Designing an antibody Fv against a bacterial UPF0033 domain

A tryptophan, with its broad aromatic ring, sits in the helical part of the site on this target, a bacterial UPF0033 domain-containing protein. The site also includes hydrophobic side chains, lysines, acidic residues and a loop tyrosine.

Target sequence: MADVKVDKSIDARGSYCPGPLMELIKSIKGAEVGSVIEVLSSDLGSAKDIPEWVAKVGHELVYNEKASDGEYWRIAVKKVK

Starting Fv: VH: EVQLQQSGAELVKPGASVKLSCTASGFTVYNNPMHWVKQRPEQGLEWIGRIDLRGGSTKYDPKFQGKATITADTSSNSAYLQLSSLTSEDTAVYYCSRQYGASSLDYWGQGTLVTVSA VL: DIQMTQSPSSLSASLGGKVTITCKASQDLYAILAWYQHKPGKGPRLLIHYASDLQPGIPSRFSGSGSGRDYSFSISNLEPEDIATYYCLQIMDSPTFGGGTKLEIK

The predicted pose of the binder on its target:
Amino acid sequence: MADVKVDKSIDARGSYCPGPLMELIKSIKGAEVGSVIEVLSSDLGSAKDIPEWVAKVGHELVYNEKASDGEYWRIAVKKVK
Amino acid sequence: EVQLQQSGAELVKPGASVKLSCTASGFTVYNNPMHWVKQRPEQGLEWIGRIDLRGGSTKYDPKFQGKATITADTSSNSAYLQLSSLTSEDTAVYYCSRQYGASSLDYWGQGTLVTVSA
Amino acid sequence: DIQMTQSPSSLSASLGGKVTITCKASQDLYAILAWYQHKPGKGPRLLIHYASDLQPGIPSRFSGSGSGRDYSFSISNLEPEDIATYYCLQIMDSPTFGGGTKLEIK
């Protein structure tokens, strides 16, 4: 469980690949450096693809957790540049 | 080992329908979206649509709305492509493919040739 | 729909040489682009995903680069087995292939 302050949380649980990643990308582009953005996703691929994309473009993965209260993932990313 | 085995070649008449199969091994069609792709002779690859059983959705390229029907069956671990009202424009090789996360179609079937001949 | 413009449509090169193929997208792909090799009678083979990441088992003479709307794919030290048609693909929206590049080796 992460204790990080989240500046924005995107509920993308109604979306499927690549929707959750697209929502994250849009939000990161508009955010200030240092912002922590969380995505909630029911899509099986988000737990793999978001960390891979984050590493590719050079942001910071803060946490990637399967939720305890449902079938979804909580994935938080910090904009570092 | 991931494999996709497609059904055999089809020779069909204009106006008929055909149903192609794609049987998966090494993964389940329930957990991985399955895509269909068309290639006409001497042409490039064209996306037809996908089925995402776990997500409960099926999506088509607008060009194939009304032409193609994609289904899947967990008991046989197979995806299917049905093509209706066949014309010479439907003569092509049809591929199935597995979606790997959000980024790629990583495994492909061997292709099924459909020939529509008057 | 995202449009993919792949260039050139065909090319011919010598063994041991190097070729470069480009894809331009109608909008930013955020490095979410894959490259495929396609030989007659077989299904396409994934070579590169996320613009530059080689799939396991793919020789390092295959490479990719690019960002935004502009992506490149190169093959160095060309071998006879590289005779194929190559495609880029995006799946951010409805999947769209580039038009393909037919490679011949003389």

All structures and binding effects described here are predictions from a model, and none is an experimental finding. Binder residues are marked HC (heavy chain) or LC (light chain) and numbered sequentially along each chain; unmarked residues belong to the target. Each mutant is made from, and compared with, the best design so far, called the parent.

At the start, the LC faces the helices around W53, while the HC reaches P18, S42 and D49.

Mutant 1. What happens with G to R at HC position 55 (CDR-H2) and S to A at LC position 52 (CDR-L2)? Result: Computed binding goes down. In the parent, HC G55 only grazes Y16, and LC S52 hydrogen-bonds to K56. The model cannot place the mutant reliably. Either the added bulk of arginine or the loss of the serine hydroxyl could be responsible.

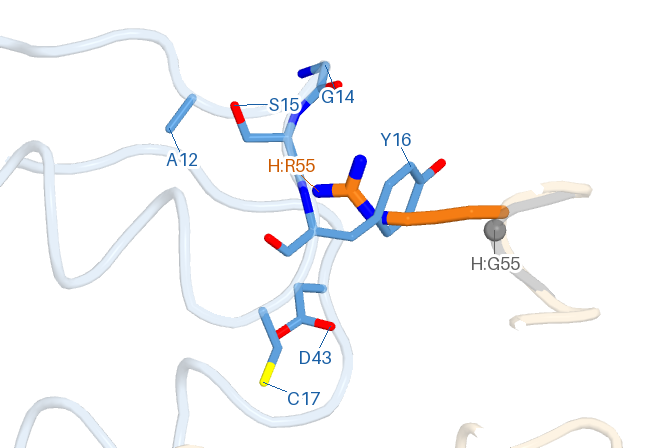
G to R at HC position 55, laid onto the parent's pose near Y16, C17 and D43, with the old side chain gray, the new one orange and target residues blue. In every panel, a dashed line is a polar contact in that particular model; the text counts only contacts that most of the models share.

Mutant 2. What does Y to V at LC position 30, in CDR-L1, do? Result: Computed binding holds steady, and the parent stays. The tyrosine's packing against I25 and K29 is lost, but the backbone hydrogen bond to W53, which needs no particular side chain, survives. Elsewhere, HC A102 gains contact with L21, and LC D53 sits near the like-charged E52. The ring appears dispensable here.

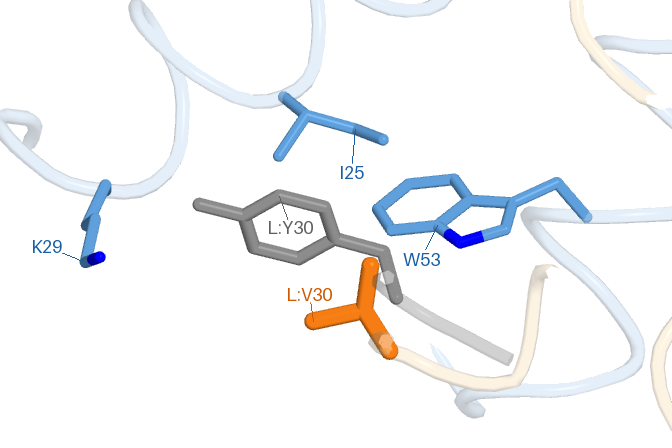
Y to V at LC position 30, shown with I25, K29 and W53.

Mutant 3. How does the Fv respond to Y to F at HC position 100 and A to G at HC position 102 (CDR-H3), with I to T at LC position 32 (CDR-L1) and I to P at LC position 91 (CDR-L3)? Result: By the model, it is about as likely to bind, so the parent is kept. HC G102 keeps the backbone hydrogen bond to D49 but loses the packing on P18. LC T32 only skims I25 and W53, whereas isoleucine rested against L21 and W53. HC F100 and LC P91 make glancing contacts. New contacts from HC P33 and HC R50 to C17, and from HC D52 to the Y16 backbone, may offset the losses.

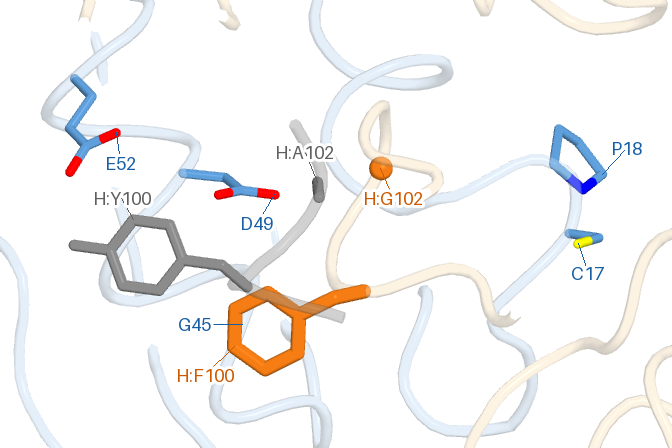
A to G at HC position 102 and Y to F at HC position 100, shown with P18, G45 and D49.

Mutant 4. What follows from D to H at LC position 53, in CDR-L2? Result: The mutant is less likely to bind, by the model. The parent's aspartate forms a salt bridge with K56, while the mutant has no dependable pose. The bulkier histidine ring may be a poor fit beside this lysine.

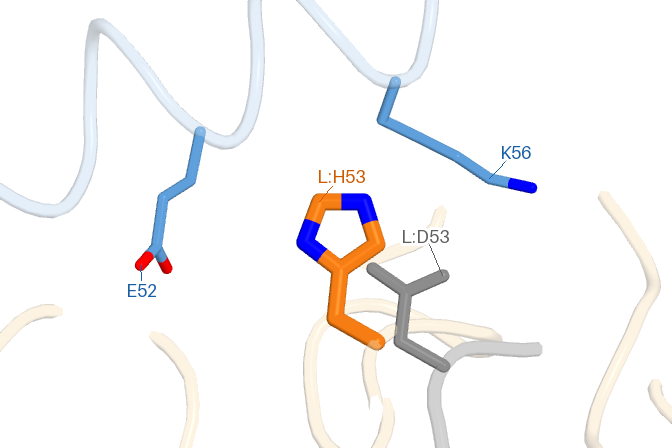
D to H at LC position 53, shown with E52 and K56.

Mutant 5. What about R to V at HC position 54 (CDR-H2), S to N at HC position 103 (CDR-H3), Y to I at LC position 30 and S to D at LC position 52? Result: Computed binding falls sharply. In the parent, HC R54 hydrogen-bonds to the S42 backbone, LC Y30 lies against I25 and K29, LC S52 bonds to K56, and HC S103 has no lasting contact. The mutant's placement is too uncertain to show which change does the damage.

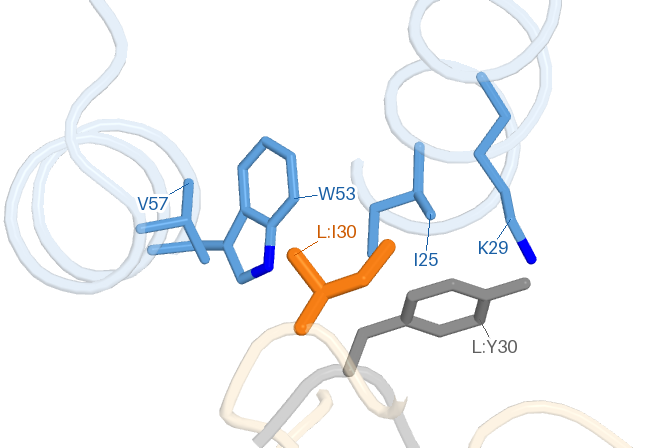
Y to I at LC position 30, shown with I25, K29, W53 and V57.

Mutant 6. What is the effect of D to S at LC position 53? Result: There is no real change in computed binding, and the parent stands. A hydrogen bond to K56 replaces the salt bridge, and HC A102 picks up L21. A small polar partner seems sufficient, so lost charge alone is unlikely to explain the histidine result.

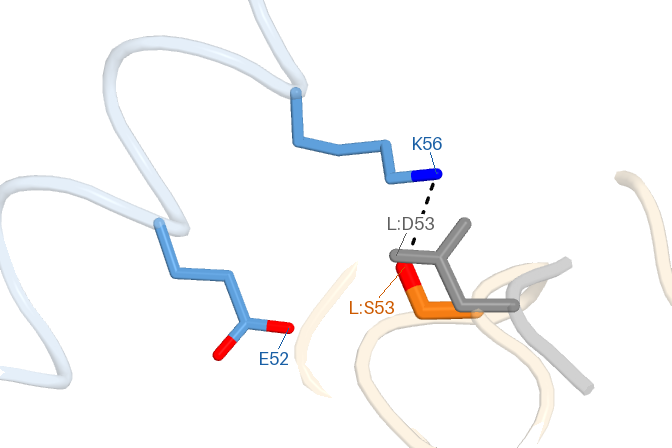
D to S at LC position 53, shown with E52 and K56.

Mutant 7. How does R to I at HC position 54 fare? Result: Computed binding stays level, and the change is not adopted. The hydrogen bond to the S42 backbone disappears, and isoleucine finds no regular partner. New hydrogen bonds from HC N32 to Y16 and from HC Q99 to the C17 backbone may compensate.

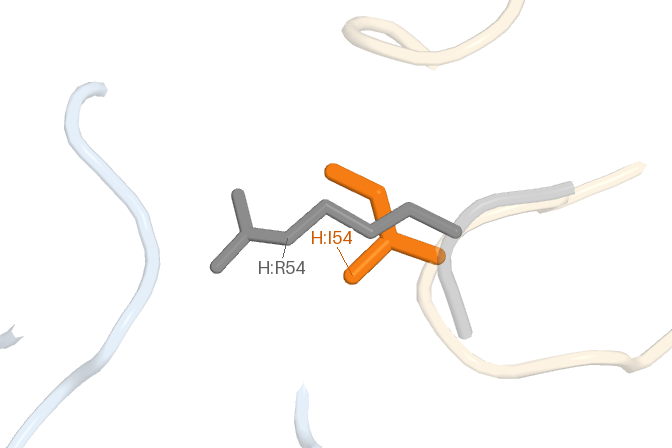
R to I at HC position 54, with the parent laid onto the new pose and no target residue near enough to draw.

Mutant 8. What comes of Y to K at LC position 50, in CDR-L2? Result: Computed binding goes up, and this mutant becomes the parent. Tyrosine hydrogen-bonded to D49 and leaned on E52. Lysine forms salt bridges with both, and its backbone bonds to K56. Pairing with these acidic residues plausibly outweighs the nearby positive charge of K48 and the loss of HC A102's packing on P18.

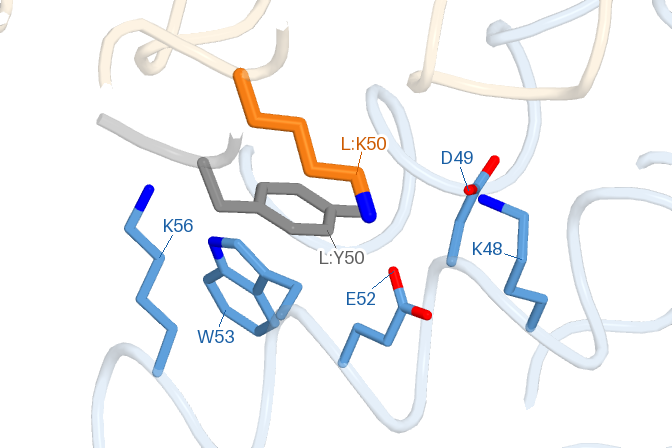
Y to K at LC position 50, shown with K48, D49, E52 and K56.

Mutant 9. What if K to Y at LC position 50 is combined with D to T at LC position 53? Result: By the model, binding becomes less likely. LC Y50 hydrogen-bonds to D49 and lies against L21, E52, W53 and K56, while LC T53 trades a salt bridge with K56 for a hydrogen bond. HC N31 and HC P33 also reach Y16, and LC H49 bonds to E52. These gains apparently do not repay the lost salt bridges in this setting.

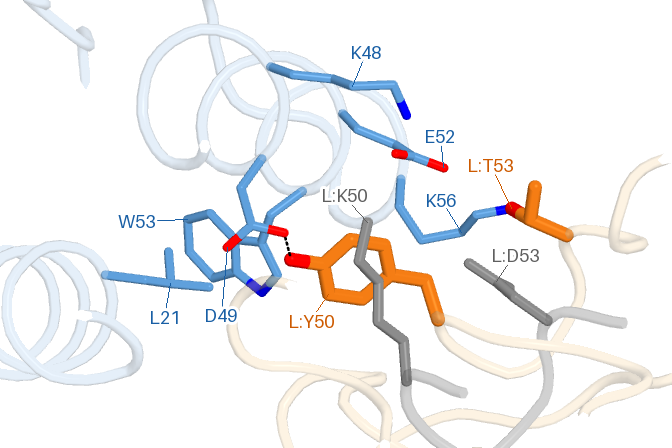
K to Y at LC position 50 and D to T at LC position 53, shown with D49, E52, W53 and K56.

Mutant 10. What happens with R to E at HC position 54, G to R at HC position 101 (CDR-H3), K to R at LC position 50 and M to L at LC position 92 (CDR-L3)? Result: Computed binding drops steeply. The model finds no trustworthy arrangement to replace the parent's, in which HC R54 pairs with E71, LC K50 pairs with D49 and E52, and LC M92 rests on M22. HC G101 lies close to C17, G45 and D49, where arginine may not fit. Charge reversal near E71 is another possible cause.

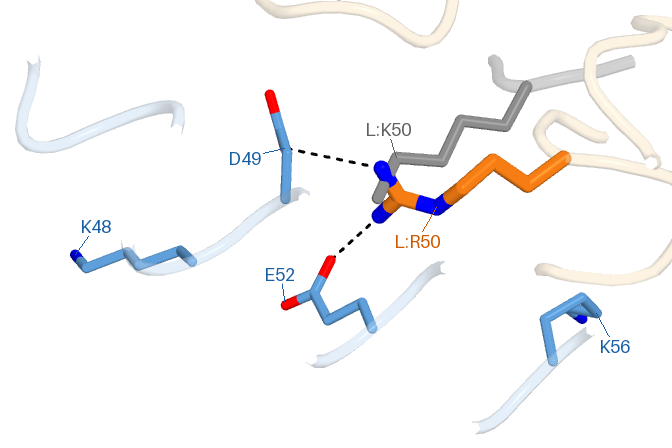
K to R at LC position 50, shown with K48, D49, E52 and K56.

Mutant 11. What does P to Q at HC position 33, in CDR-H1, do? Result: Computed binding goes down. Proline has no persistent contact, whereas glutamine lies against Y16 and hydrogen-bonds to the C17 backbone. The contacts do not explain the decline; perhaps proline helps hold the loop's shape.

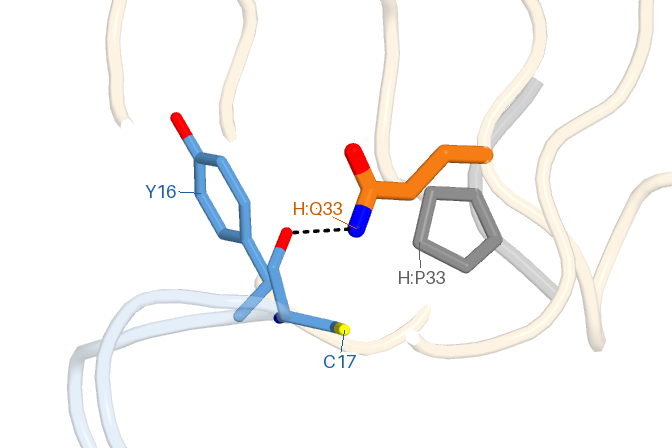
P to Q at HC position 33, shown with Y16 and C17.

Mutant 12. How does the Fv take G to S at HC position 55, G to R at HC position 101, D to K at LC position 28 (CDR-L1) and S to Y at LC position 52? Result: It is far less likely to bind, by the model. In the parent, HC G55 has no steady partner, HC G101 brushes the target, and LC D28 and LC S52 lightly touch K29 and K56, respectively. No reliable pose emerges for the mutant. Every change adds bulk, so crowding is plausible. HC R101 also appears in mutant 10, making it a suspect, though it is never tested alone.

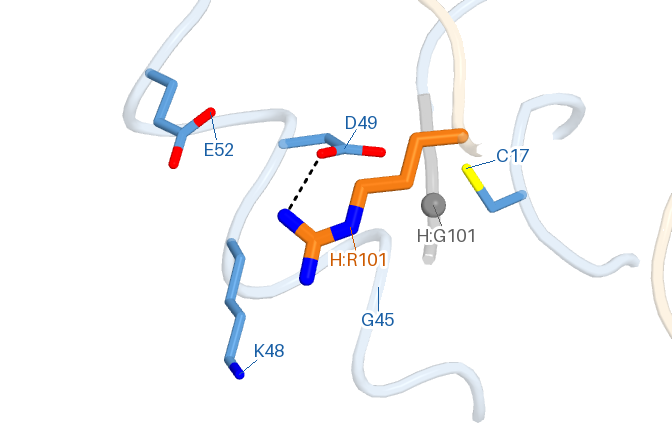
G to R at HC position 101, shown with C17, G45, K48 and D49.

Mutant 13. What follows from D to L at HC position 52 (CDR-H2), Y to D at HC position 100, K to Y at LC position 50 and M to I at LC position 92? Result: Computed binding rises, making this the new parent. HC L52 packs against Y16, where aspartate had no stable contact, and HC D100 turns packing on K48 into a salt bridge. LC Y50 gives up lysine's salt bridges, instead bonding to the D49 backbone and resting on E52 and K56. LC I92 keeps the contact with M22. Further packing appears between HC A102 and P18, LC Y30 and W53, and LC A31 and K56. The gain belongs to the set, and suggests that the best residue at LC position 50 depends on its surroundings.

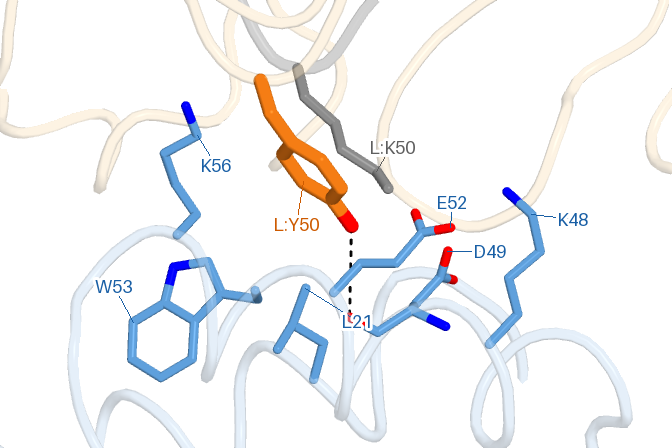
K to Y at LC position 50, shown with D49, E52, W53 and K56.

Mutant 14. What about A to V at LC position 31 (CDR-L1) with D to T at LC position 53? Result: The mutant is more likely to bind, by the model, and takes over as parent. Alanine packed on K56, while valine only brushes W53, K56 and V57. LC T53 hydrogen-bonds to K56 in place of the salt bridge. Nearby, LC I32 gains L21, LC H49 bonds to E52, and LC Y50 gains packing on W53 as LC Y30 loses it. The benefit may come from this resettling of neighbours, and neither change can be credited alone.

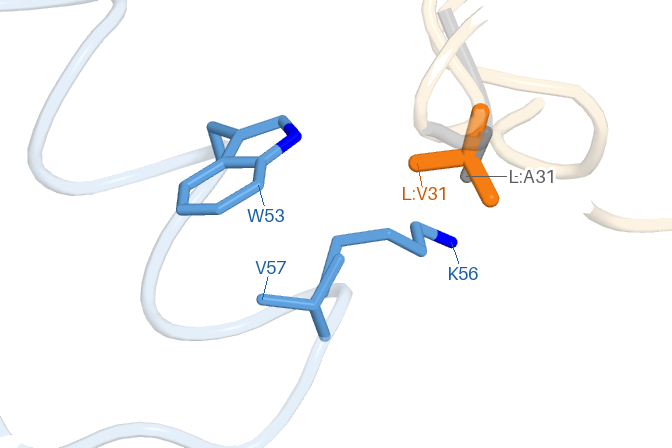
A to V at LC position 31, shown with W53, K56 and V57.

Mutant 15. What is the effect of R to S at HC position 50 (CDR-H2) with D to S at HC position 100? Result: Computed binding is essentially unchanged, and the parent remains. Arginine's hydrogen bond and packing with Y16 vanish, as does the salt bridge to K48, leaving HC S100 just grazing D49. Neither interaction seems essential, though the contacts do not show why the loss costs so little.

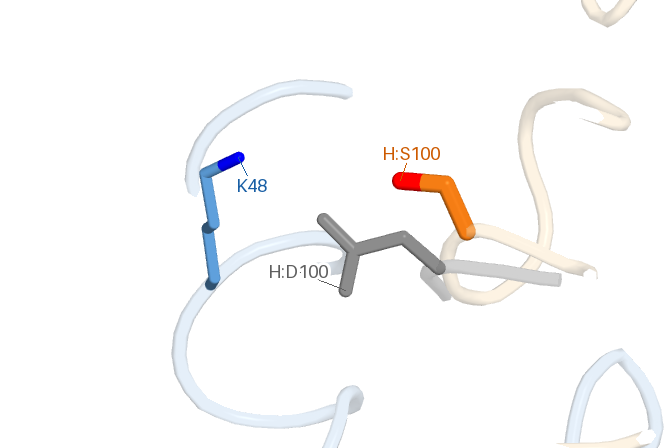
D to S at HC position 100, shown with K48.

Mutant 16. What comes of S to E at LC position 52 with I to M at LC position 92? Result: Computed binding goes down by a wide margin. Glutamate replaces serine's hydrogen bond to K56 with packing and a salt bridge, and methionine still rests on M22. However, HC R54 loses a salt bridge with D43, and LC Y30 loses contact with M22. Since earlier parents carry LC M92, the longer glutamate is the likelier cause, perhaps by shifting the interface, but it is not isolated.

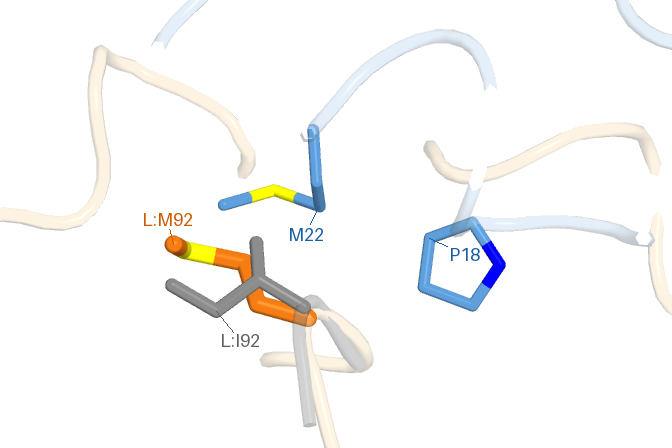
I to M at LC position 92, shown with P18 and M22.

Mutant 17. How does N to S at HC position 31, in CDR-H1, fare? Result: By the model, binding is about as likely as before, so the parent is kept. Neither side chain holds a contact with the target, which probably explains the tolerance, although HC R54 gains packing on Y16.

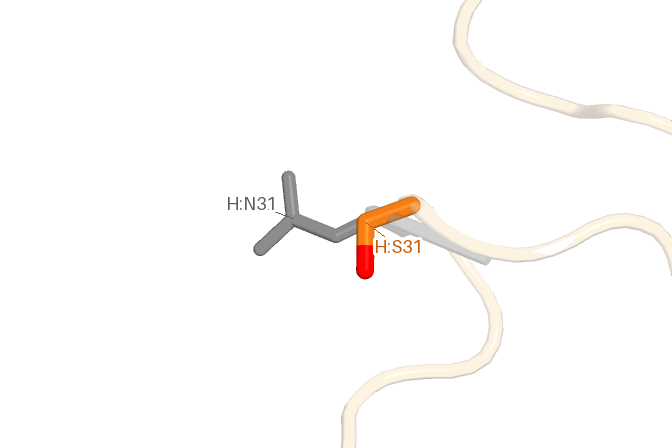
N to S at HC position 31, with no target residue near enough to draw.

The best design overall is mutant 14, with a confidently modelled interface and computed binding far above the start. It carries D to L at HC position 52, Y to D at HC position 100, A to V at LC position 31, D to T at LC position 53 and M to I at LC position 92.

Final Fv: VH: EVQLQQSGAELVKPGASVKLSCTASGFTVYNNPMHWVKQRPEQGLEWIGRILLRGGSTKYDPKFQGKATITADTSSNSAYLQLSSLTSEDTAVYYCSRQDGASSLDYWGQGTLVTVSA VL: DIQMTQSPSSLSASLGGKVTITCKASQDLYVILAWYQHKPGKGPRLLIHYASTLQPGIPSRFSGSGSGRDYSFSISNLEPEDIATYYCLQIIDSPTFGGGTKLEIK

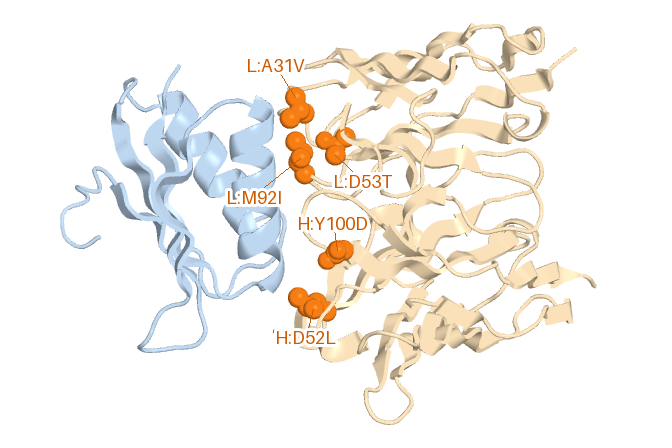
The whole final complex, with the target pale blue, the binder pale orange and side chains that differ from the start as orange spheres.

What does this target want from a binder? The predictions favor hydrophobic cover for P18, L21, M22, I25 and W53, supplied by HC A102, LC Y30, LC I32 and LC I92, with backbone hydrogen bonds from HC A102 to D49 and from LC Y30 to W53. Facing D49 and E52, LC position 50 suits lysine or, with the right accompanying changes, tyrosine, whose contact with E52 is joined by framework residue LC H49. Beside K56, they favor small polar side chains: serine at LC position 52, and threonine, serine or aspartate at LC position 53. Y16 is met by the leucine HC L52 along with HC R50 and HC S57. The charged contacts of HC R50, HC R54 and HC D100 look replaceable.

The predictions argue against histidine at LC position 53 and glutamine at HC position 33. Replacing LC S52, HC G55 or HC G101 also accompanies lower computed binding each time, though always alongside other changes. An added salt bridge or hydrogen bond does not by itself promise a better prediction.